# Exploring nanobody replacements against a Pontibacter protein

The target is a STAS/SEC14 domain-containing protein from Pontibacter: MKLHSDGLCELEYDAATDILTARWLQSKTSTLAELSYTMQVLLDTIRNYDIKRLLIDAHEDVEGVSDVEYVDLNVEFAKKLVQTRLQKIARLGNPNHNRENFIEALAEDLLAQPTTLVAFQNFTDERSAIQWLLHD

The starting nanobody, numbered sequentially like the target: QVQLVQSGGGLVQAGGSLRLSCAASVRLTFIIRIGWYRQAPGKQRELVADIGLLGGTKYADSGKGRFTISRDNAKNTVYLQMNRLKPEDTAVYYCHAKGVFEPGDDAWGQGTQVTVSS

The two are predicted to dock like this:
């Protein structure tokens, strides 16, 4: 079931597995404000539908923001995600090595905090990510 | 590109306290981990404590329970509070930071001597 679709992200929910899939689309013209808004829509969707399992498909690069903007955006997003009722987050990474290194370090720091209850893992293929999301 | 300026340190009696400071040239959100290593004469440099960009802390066993690392994002500065100091804590203390964007890019402070007399 498609819950949201814009030029930046598609949100699809599978009720049989309780998995929300957020697919980020390649965009060369998106702004920081547009990306921030779409990320807020994702957060609101997670809260409103009480989502427990999230697949983030970020294999497409987001070229509309600088690396500084990317860091600020993802730090704020990560802080808000761990305040939801999510149990597991699987992520499909992208080819930008510096940004992937940052995401891995951000996740490591977040997971090291004793208040973090969600599990997170990066993957290179969707089938492995879905299998991990469904295991307890 | 990250520059680290250390302050604090010096001579203290056993049982005393010192506070080390490390100021970074960039916002702390662009530093994955920042903290202290120490090196005593004839020994290898060892981790003492560090803190991540979201506040996650790690402590070496040698100082656990006596040392506290903290950060002040407004001042781009991290602090190491060292309590109940022992002569075995005598070493040069180096601030170390790992930056967000350059793989293998480490920055080291100039070092500060901590001497704990018996």
């Amino acid at each position: 079931m498609k819950l949201h679709s814009d030029g930046l992200c598609e949100l699809e929910y599978d009720a049989a597995t309780d998995i929300l899939t957020a697919r980020w689309l390649q965009s060369k013209t998106s702004t920081l404000a547009e990306l921030s808004y779409t990320m807020q829509v994702l957060l609101d969707t997670i809260r409103n539908y009480d989502i427990k399992r999230l697949l983030i498909d970020a294999h497409e690069d987001v070229e509309g923001v600088s690396d500084v903007e990317y860091v600020d955006l993802n730090v704020e997003f990560a802080k808000k995600l761990v305040q939801t009722r999510l149990q597991k987050i699987a992520r499909l990474g992208n080819p930008n090595h510096n940004r992937e290194n940052f995401i891995e370090a951000l996740a490591e720091d977040l997971l090291a905090q004793p208040t973090t209850l969600v599990a997170f893992q990066n993957f290179t293929d969707e089938r492995s990510a879905i299998q991990w999301l469904l295991h307890d | 590109q990250v520059q680290l300026v250390q302050s604090g340190g010096g001579l203290v009696q056993a049982g005393g306290s010192l506070r080390l400071s490390c100021a970074a040239s960039v916002r702390l959100t662009f530093i994955i981990r920042i903290g202290w290593y120490r090196q005593a004469p004839g020994k290898q440099r060892e981790l003492v404590a560090d803190i991540g960009l979201l506040g996650g802390t790690k402590y070496a066993d040698s100082g656990k329970g006596r040392f506290t690392i903290s950060r002040d994002n407004a001042k781009n500065t991290v602090y190491l509070q060292m309590n109940r100091l022992k002569p075995e804590d005598t070493a040069v203390y180096y601030c170390h930071a790992k930056g967000v964007f350059e793989p293998g890019d480490d920055a080291w402070g100039q070092g500060t001597q901590v001497t704990v007399s018996s």

All structures and binding effects here are computed predictions, not measurements.

## 1. R27T/L54F/F101G

Q: Binder R27 forms a salt bridge with target D72, L54 lies against target K79, L106, D109 and L110, and F101 against target D67 and V71. How does R27T/L54F/F101G affect predicted binding?

A: It decreases, and no reliable binding arrangement emerges. The lost charge, bulkier 54 and missing ring could each contribute.

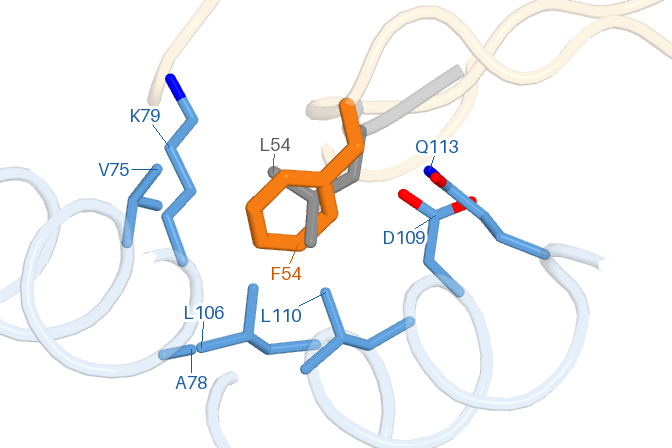
L54F near target K79, L106 and L110, with the old side chain gray, the new orange and target residues blue. Each close-up shows one of several predicted models, with close polar atoms joined by dashes; some don't hold up in repeat predictions, and the text doesn't count them.

## 2. L53I/G56A/K98R

Q: Binder L53 touches target L106, the backbones of L53 and G56 hydrogen-bond to target D109, and binder K98 has no steady partner. Would L53I/G56A/K98R improve the binder?

A: Probably, yes, and this becomes the best design so far. I53 reaches target F102, A105 and L106, perhaps fitting that hydrophobic patch better. The backbone bond to D109 now comes from binder G55, while A56 only grazes the target and R98 stays unengaged.

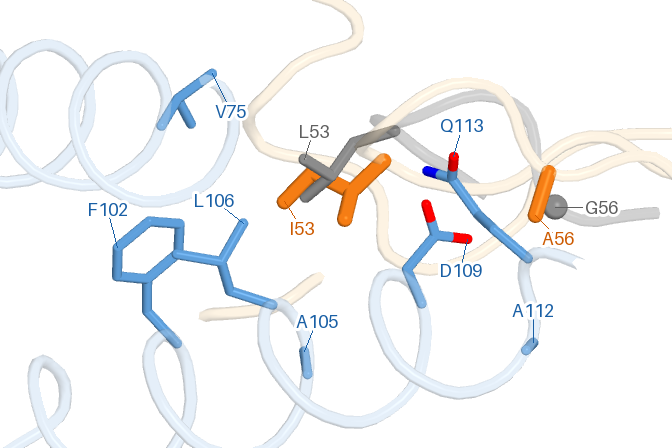
L53I/G56A near target F102, A105, L106 and D109.

## 3. R27F/F101L

Q: Binder R27 pairs with target D72, and F101 meets target D67 and V71. True or false: R27F/F101L binds less tightly than the best design so far.

A: True, as predicted. The binder shifts, F27 finds no partner, and L101 meets target V68, V71 and F102. Binder I53 and G55 lose contacts, which new packing by I32 and R98 apparently cannot offset.

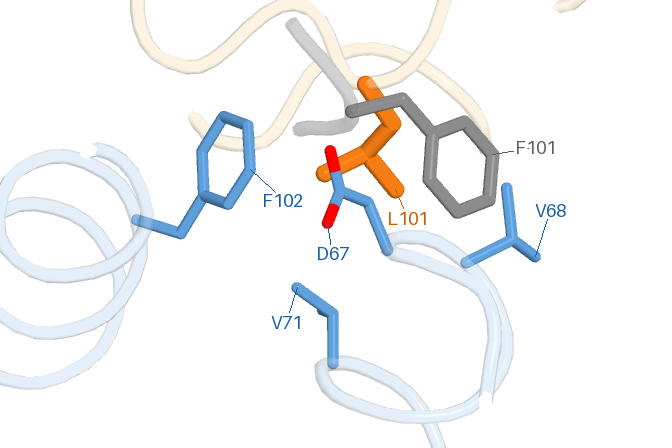
F101L near target V68, V71 and F102, with the old binder laid onto the new pose.

## 4. R27K/A56R

Q: Binder R27 bridges to target D72, while A56 brushes target D109, A112 and Q113. What does R27K/A56R do to binding?

A: Predicted binding decreases. R56 rests against target Q113, but K27 misses D72 and binder G55 loses its bond to D109. Positive charge alone seems insufficient at 27, where arginine offers more reach.

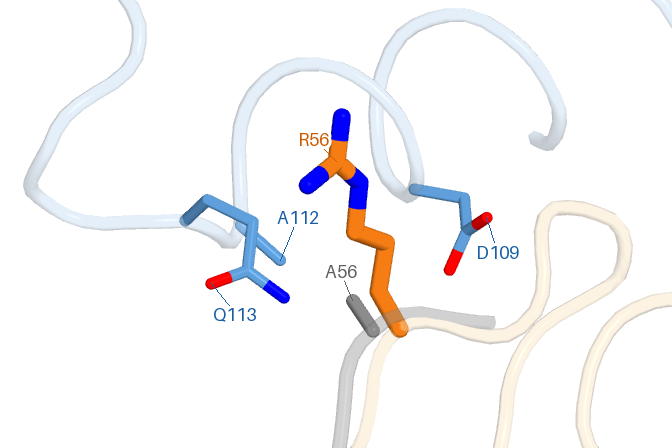
A56R beside target D109, A112 and Q113.

## 5. R98F/F101S

Q: Binder R98 has no lasting contact, and F101 leans on target D67 and V71. Would R98F/F101S make a better binder?

A: Probably not; it looks far worse, with no trustworthy placement. Small, polar serine plausibly leaves target V71 uncovered.

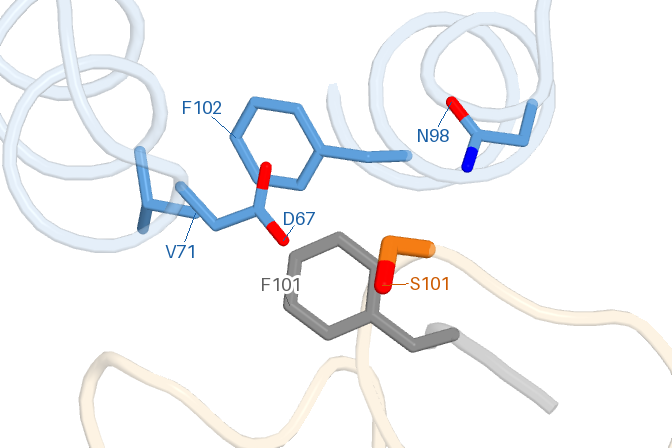
F101S near target D67, V71 and F102.

## 6. R27E/G52T

Q: Binder R27 pairs with target D72, and G52 skims target D109. True or false: R27E/G52T weakens binding.

A: True; predicted binding falls sharply, and the model cannot dock it confidently. Glutamate would repel D72, and threonine may crowd CDR2.

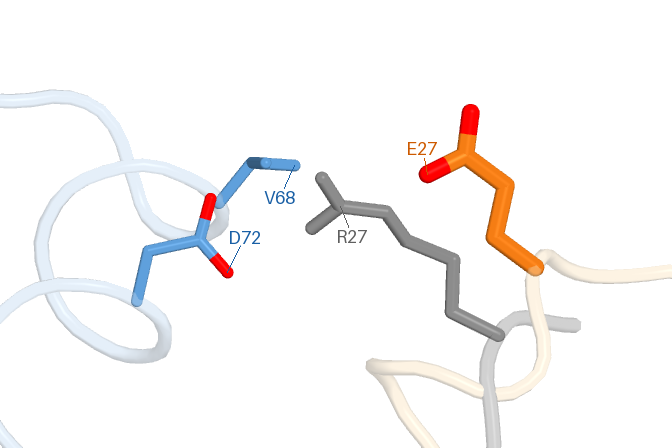
R27E near target V68 and D72.

## 7. G52K/V100A

Q: Binder G52 lies just beside target D109, and V100 against target F102. What happens with G52K/V100A?

A: Predicted binding decreases. K52 gains a salt bridge to target E108, and A100 adds a backbone bond with F102. However, binder R33 and G55 both let go of D109, apparently a poor trade.

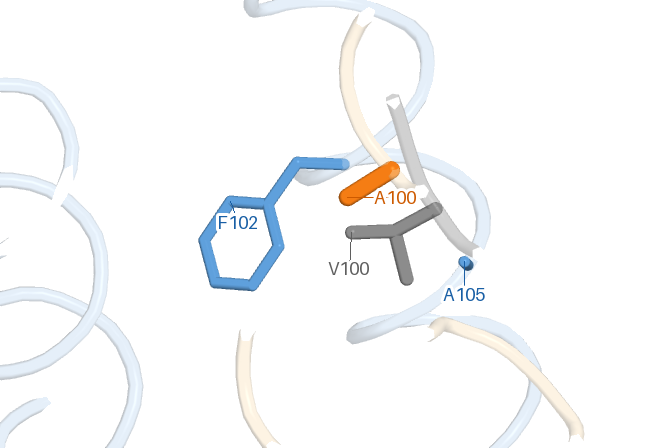
V100A beside target F102 and A105.

## 8. R98N/F101S

Q: Binder R98 is unengaged, while F101 covers target D67 and V71. Would R98N/F101S help?

A: Probably not; it looks far worse and has no dependable pose. Candidate 5 fared similarly with a different residue at binder 98, casting suspicion on the shared F101S.

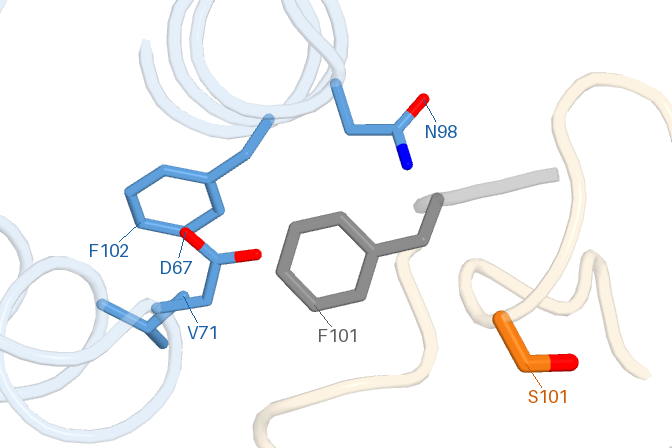
F101S near target D67 and V71, with the variant laid onto the earlier design's pose.

## 9. I32A/G99S

Q: Binder I32 sits against target A105, and G99 has no steady partner. True or false: I32A/G99S loosens binding.

A: False; it is predicted to bind more tightly and becomes the best design so far. A32 only grazes A105 and S99 stays unengaged, but binder P103 now meets target N101. Less bulk at 32 may let the loops settle, though serine could also matter.

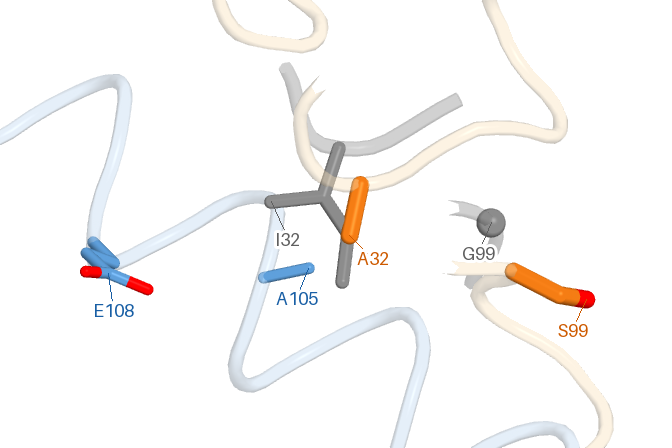
I32A/G99S near target A105 and E108.

## 10. T29N/K58R/E102D

Q: Binder T29 brushes target V71 and F102, K58 brushes target E108, and binder E102 makes no steady contact. How does T29N/K58R/E102D change binding?

A: Predicted binding stays about level, so the replacements are not kept. N29 makes only glancing contacts, now including target D72 and V75, while R58 and D102 have no partners. Binder L54 loses its packing against target D109.

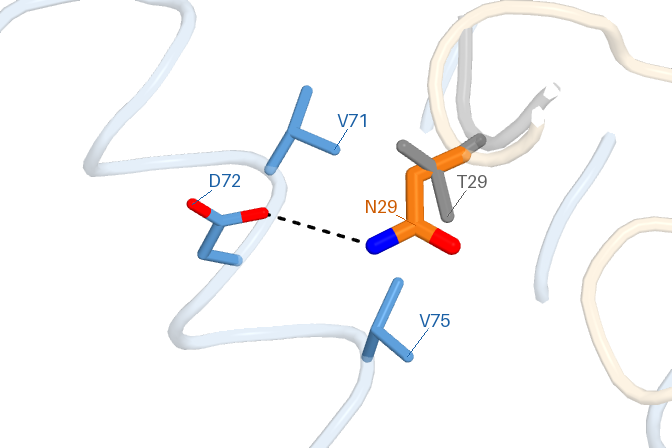
T29N near target V71, D72 and V75.

## 11. G55F/F101L

Q: Binder G55 hydrogen-bonds through its backbone to target D109, and F101 contacts target D67 and V71. Would G55F/F101L be an improvement?

A: Probably not; it looks far worse. F55 keeps the bond, but L101 holds only D67. Leucine may be too short to cover V71 here, and the CDR2 turn may need glycine's flexibility.

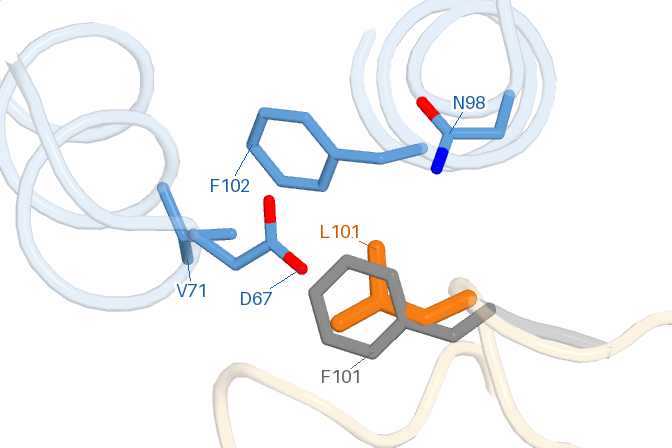
F101L near target D67, V71 and F102.

## 12. A32L/F101I

Q: Binder A32 grazes target A105, and F101 rests on target D67 and V71. True or false: A32L/F101I binds less tightly.

A: True, and the predicted loss is large. L32 reaches target F102 and A105, but I101 only skims target D67 and V68, and binder I53 and P103 lose contacts. Extra bulk at 32 evidently cannot make up for these losses, and may cause some.

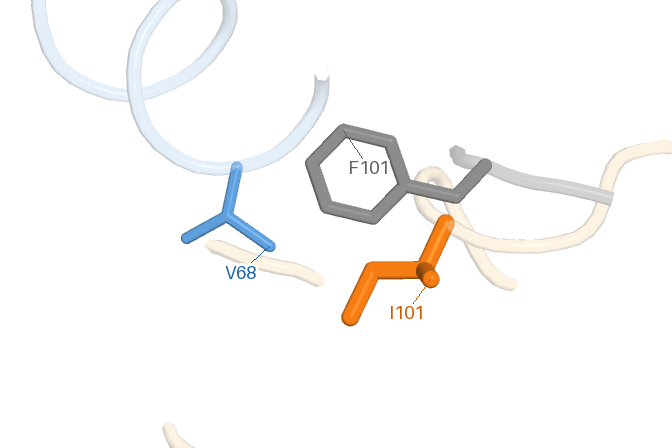
F101I near target V68, with the old binder laid onto the new pose.

## 13. A32V/A56I/V100N

Q: Binder A32 brushes target A105, A56 now nestles by target A112 and backbone-bonds to D109, and V100 touches target F102. What follows from A32V/A56I/V100N?

A: Predicted binding drops steeply. V32 contacts A105, and I56 trades A112 for Q113 and loses its backbone bond, although binder I53 gains one. N100 still meets F102, but a polar amide probably suits that ring poorly.

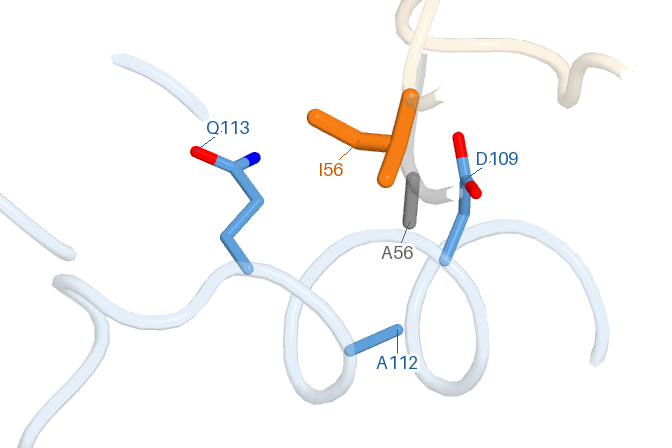
A56I beside target D109, A112 and Q113.

## 14. R27K/L54H/P103R

Q: Binder R27 pairs with target D72, L54 lies against target L106, D109 and L110, and P103 against target N101. Would R27K/L54H/P103R improve matters?

A: Probably not; it looks far worse, with no credible docking. Histidine puts polarity among the target's leucines, but either other replacement could share the blame.

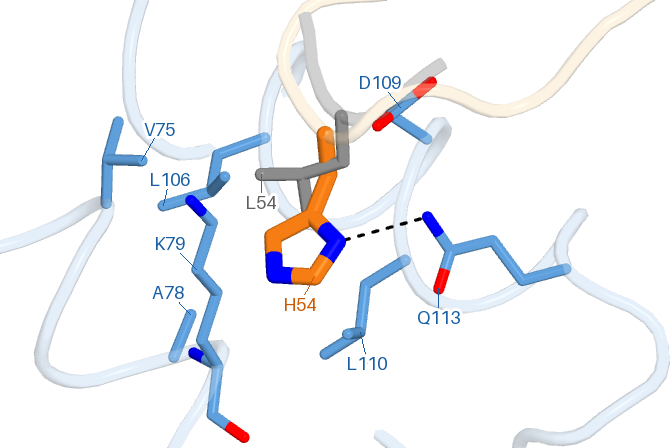
L54H near target L106, D109 and L110.

## 15. F30Y/G55R

Q: Binder F30 covers target V68 and V71, and G55 backbone-bonds to target D109. True or false: F30Y/G55R weakens binding.

A: True, by a wide predicted margin. Y30 keeps both valines, while R55 loses the bond and binder I53 picks one up. These contacts hardly explain so large a drop; losing glycine or burying a hydroxyl might.

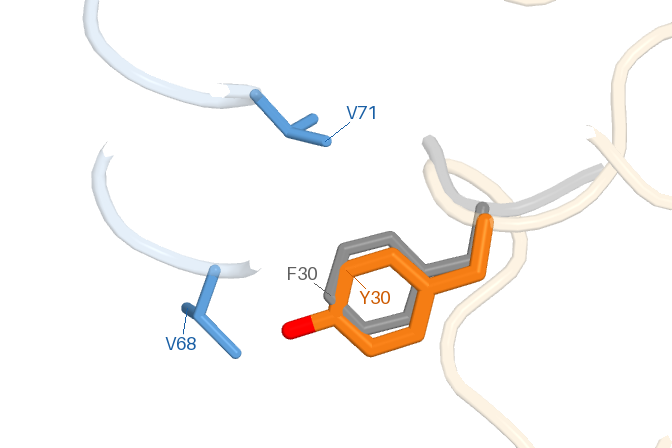
F30Y against target V68 and V71.

## 16. T29N/D106T

Q: Binder T29 lightly touches target V71 and F102, and binder D106 has no steady partner. What does T29N/D106T do?

A: Predicted binding increases, making this the best design so far. N29 hydrogen-bonds to target D72 and contacts V75. Binder I53, V100 and F101 gain backbone bonds to target D109, F102 and N101, respectively. T106 stays unengaged, yet T29N brought no gain in candidate 10, so its accompanying replacements seem to matter.

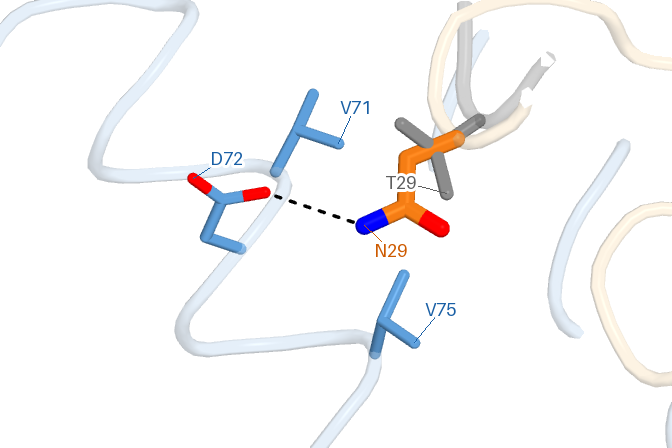
T29N beside target V71, D72 and V75.

## 17. I53Y/F101T

Q: Binder I53 covers target F102, A105 and L106, and F101 now spans target D67, V71, N98 and F102. Would I53Y/F101T make the binder better?

A: Probably not; it looks far worse and cannot be placed reliably. Tyrosine may overfill its patch, while threonine likely underfills the space the ring occupied.

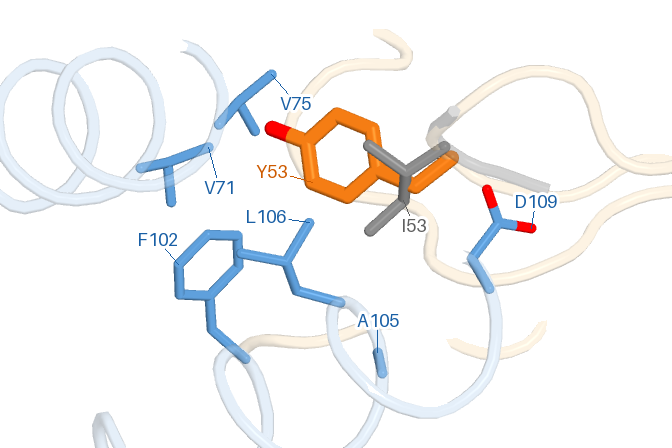
I53Y near target F102, A105 and L106.

## What this target wants

The overall best is candidate 16, carrying T29N/I32A/L53I/G56A/K98R/G99S/D106T. It is predicted to bind far better than the start, with a confidently modelled interface.

Its sequence: QVQLVQSGGGLVQAGGSLRLSCAASVRLNFIARIGWYRQAPGKQRELVADIGILGATKYADSGKGRFTISRDNAKNTVYLQMNRLKPEDTAVYYCHARSVFEPGDTAWGQGTQVTVSS

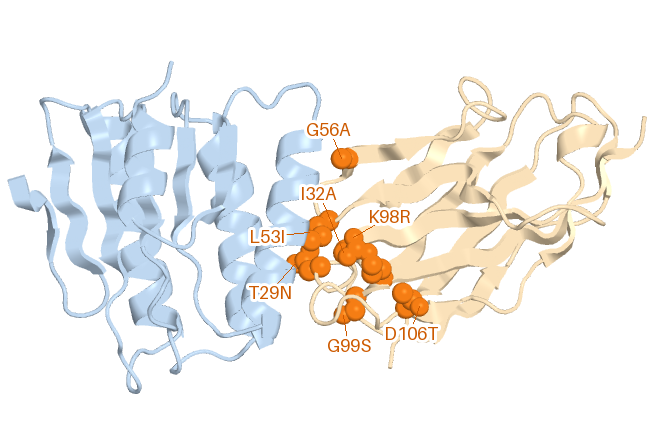
The final complex, with the target pale blue, the binder pale orange and changed side chains as orange spheres.

The predictions favor hydrophobic cover for the target's helices: binder F30 over target V68 and V71, I53 and V100 around target F102, L54 by target L106 and L110, and P103 against target N101. Binder position 101 appears to need its aromatic ring, since every candidate replacing it scores worse.

They also favor partners for the target's aspartates. Binder R27 and N29 engage target D72, while binder R33 and the backbone of residues 53 to 56 hold target D109. Small residues seem to suit this fit: glycine at binder 52 and 55, alanine at 32 and 56.

The predictions argue against enlarging those small residues, putting rings at binder 53 or 54, or replacing R27, even with lysine. Because the replacements always come in groups, these preferences remain inferences.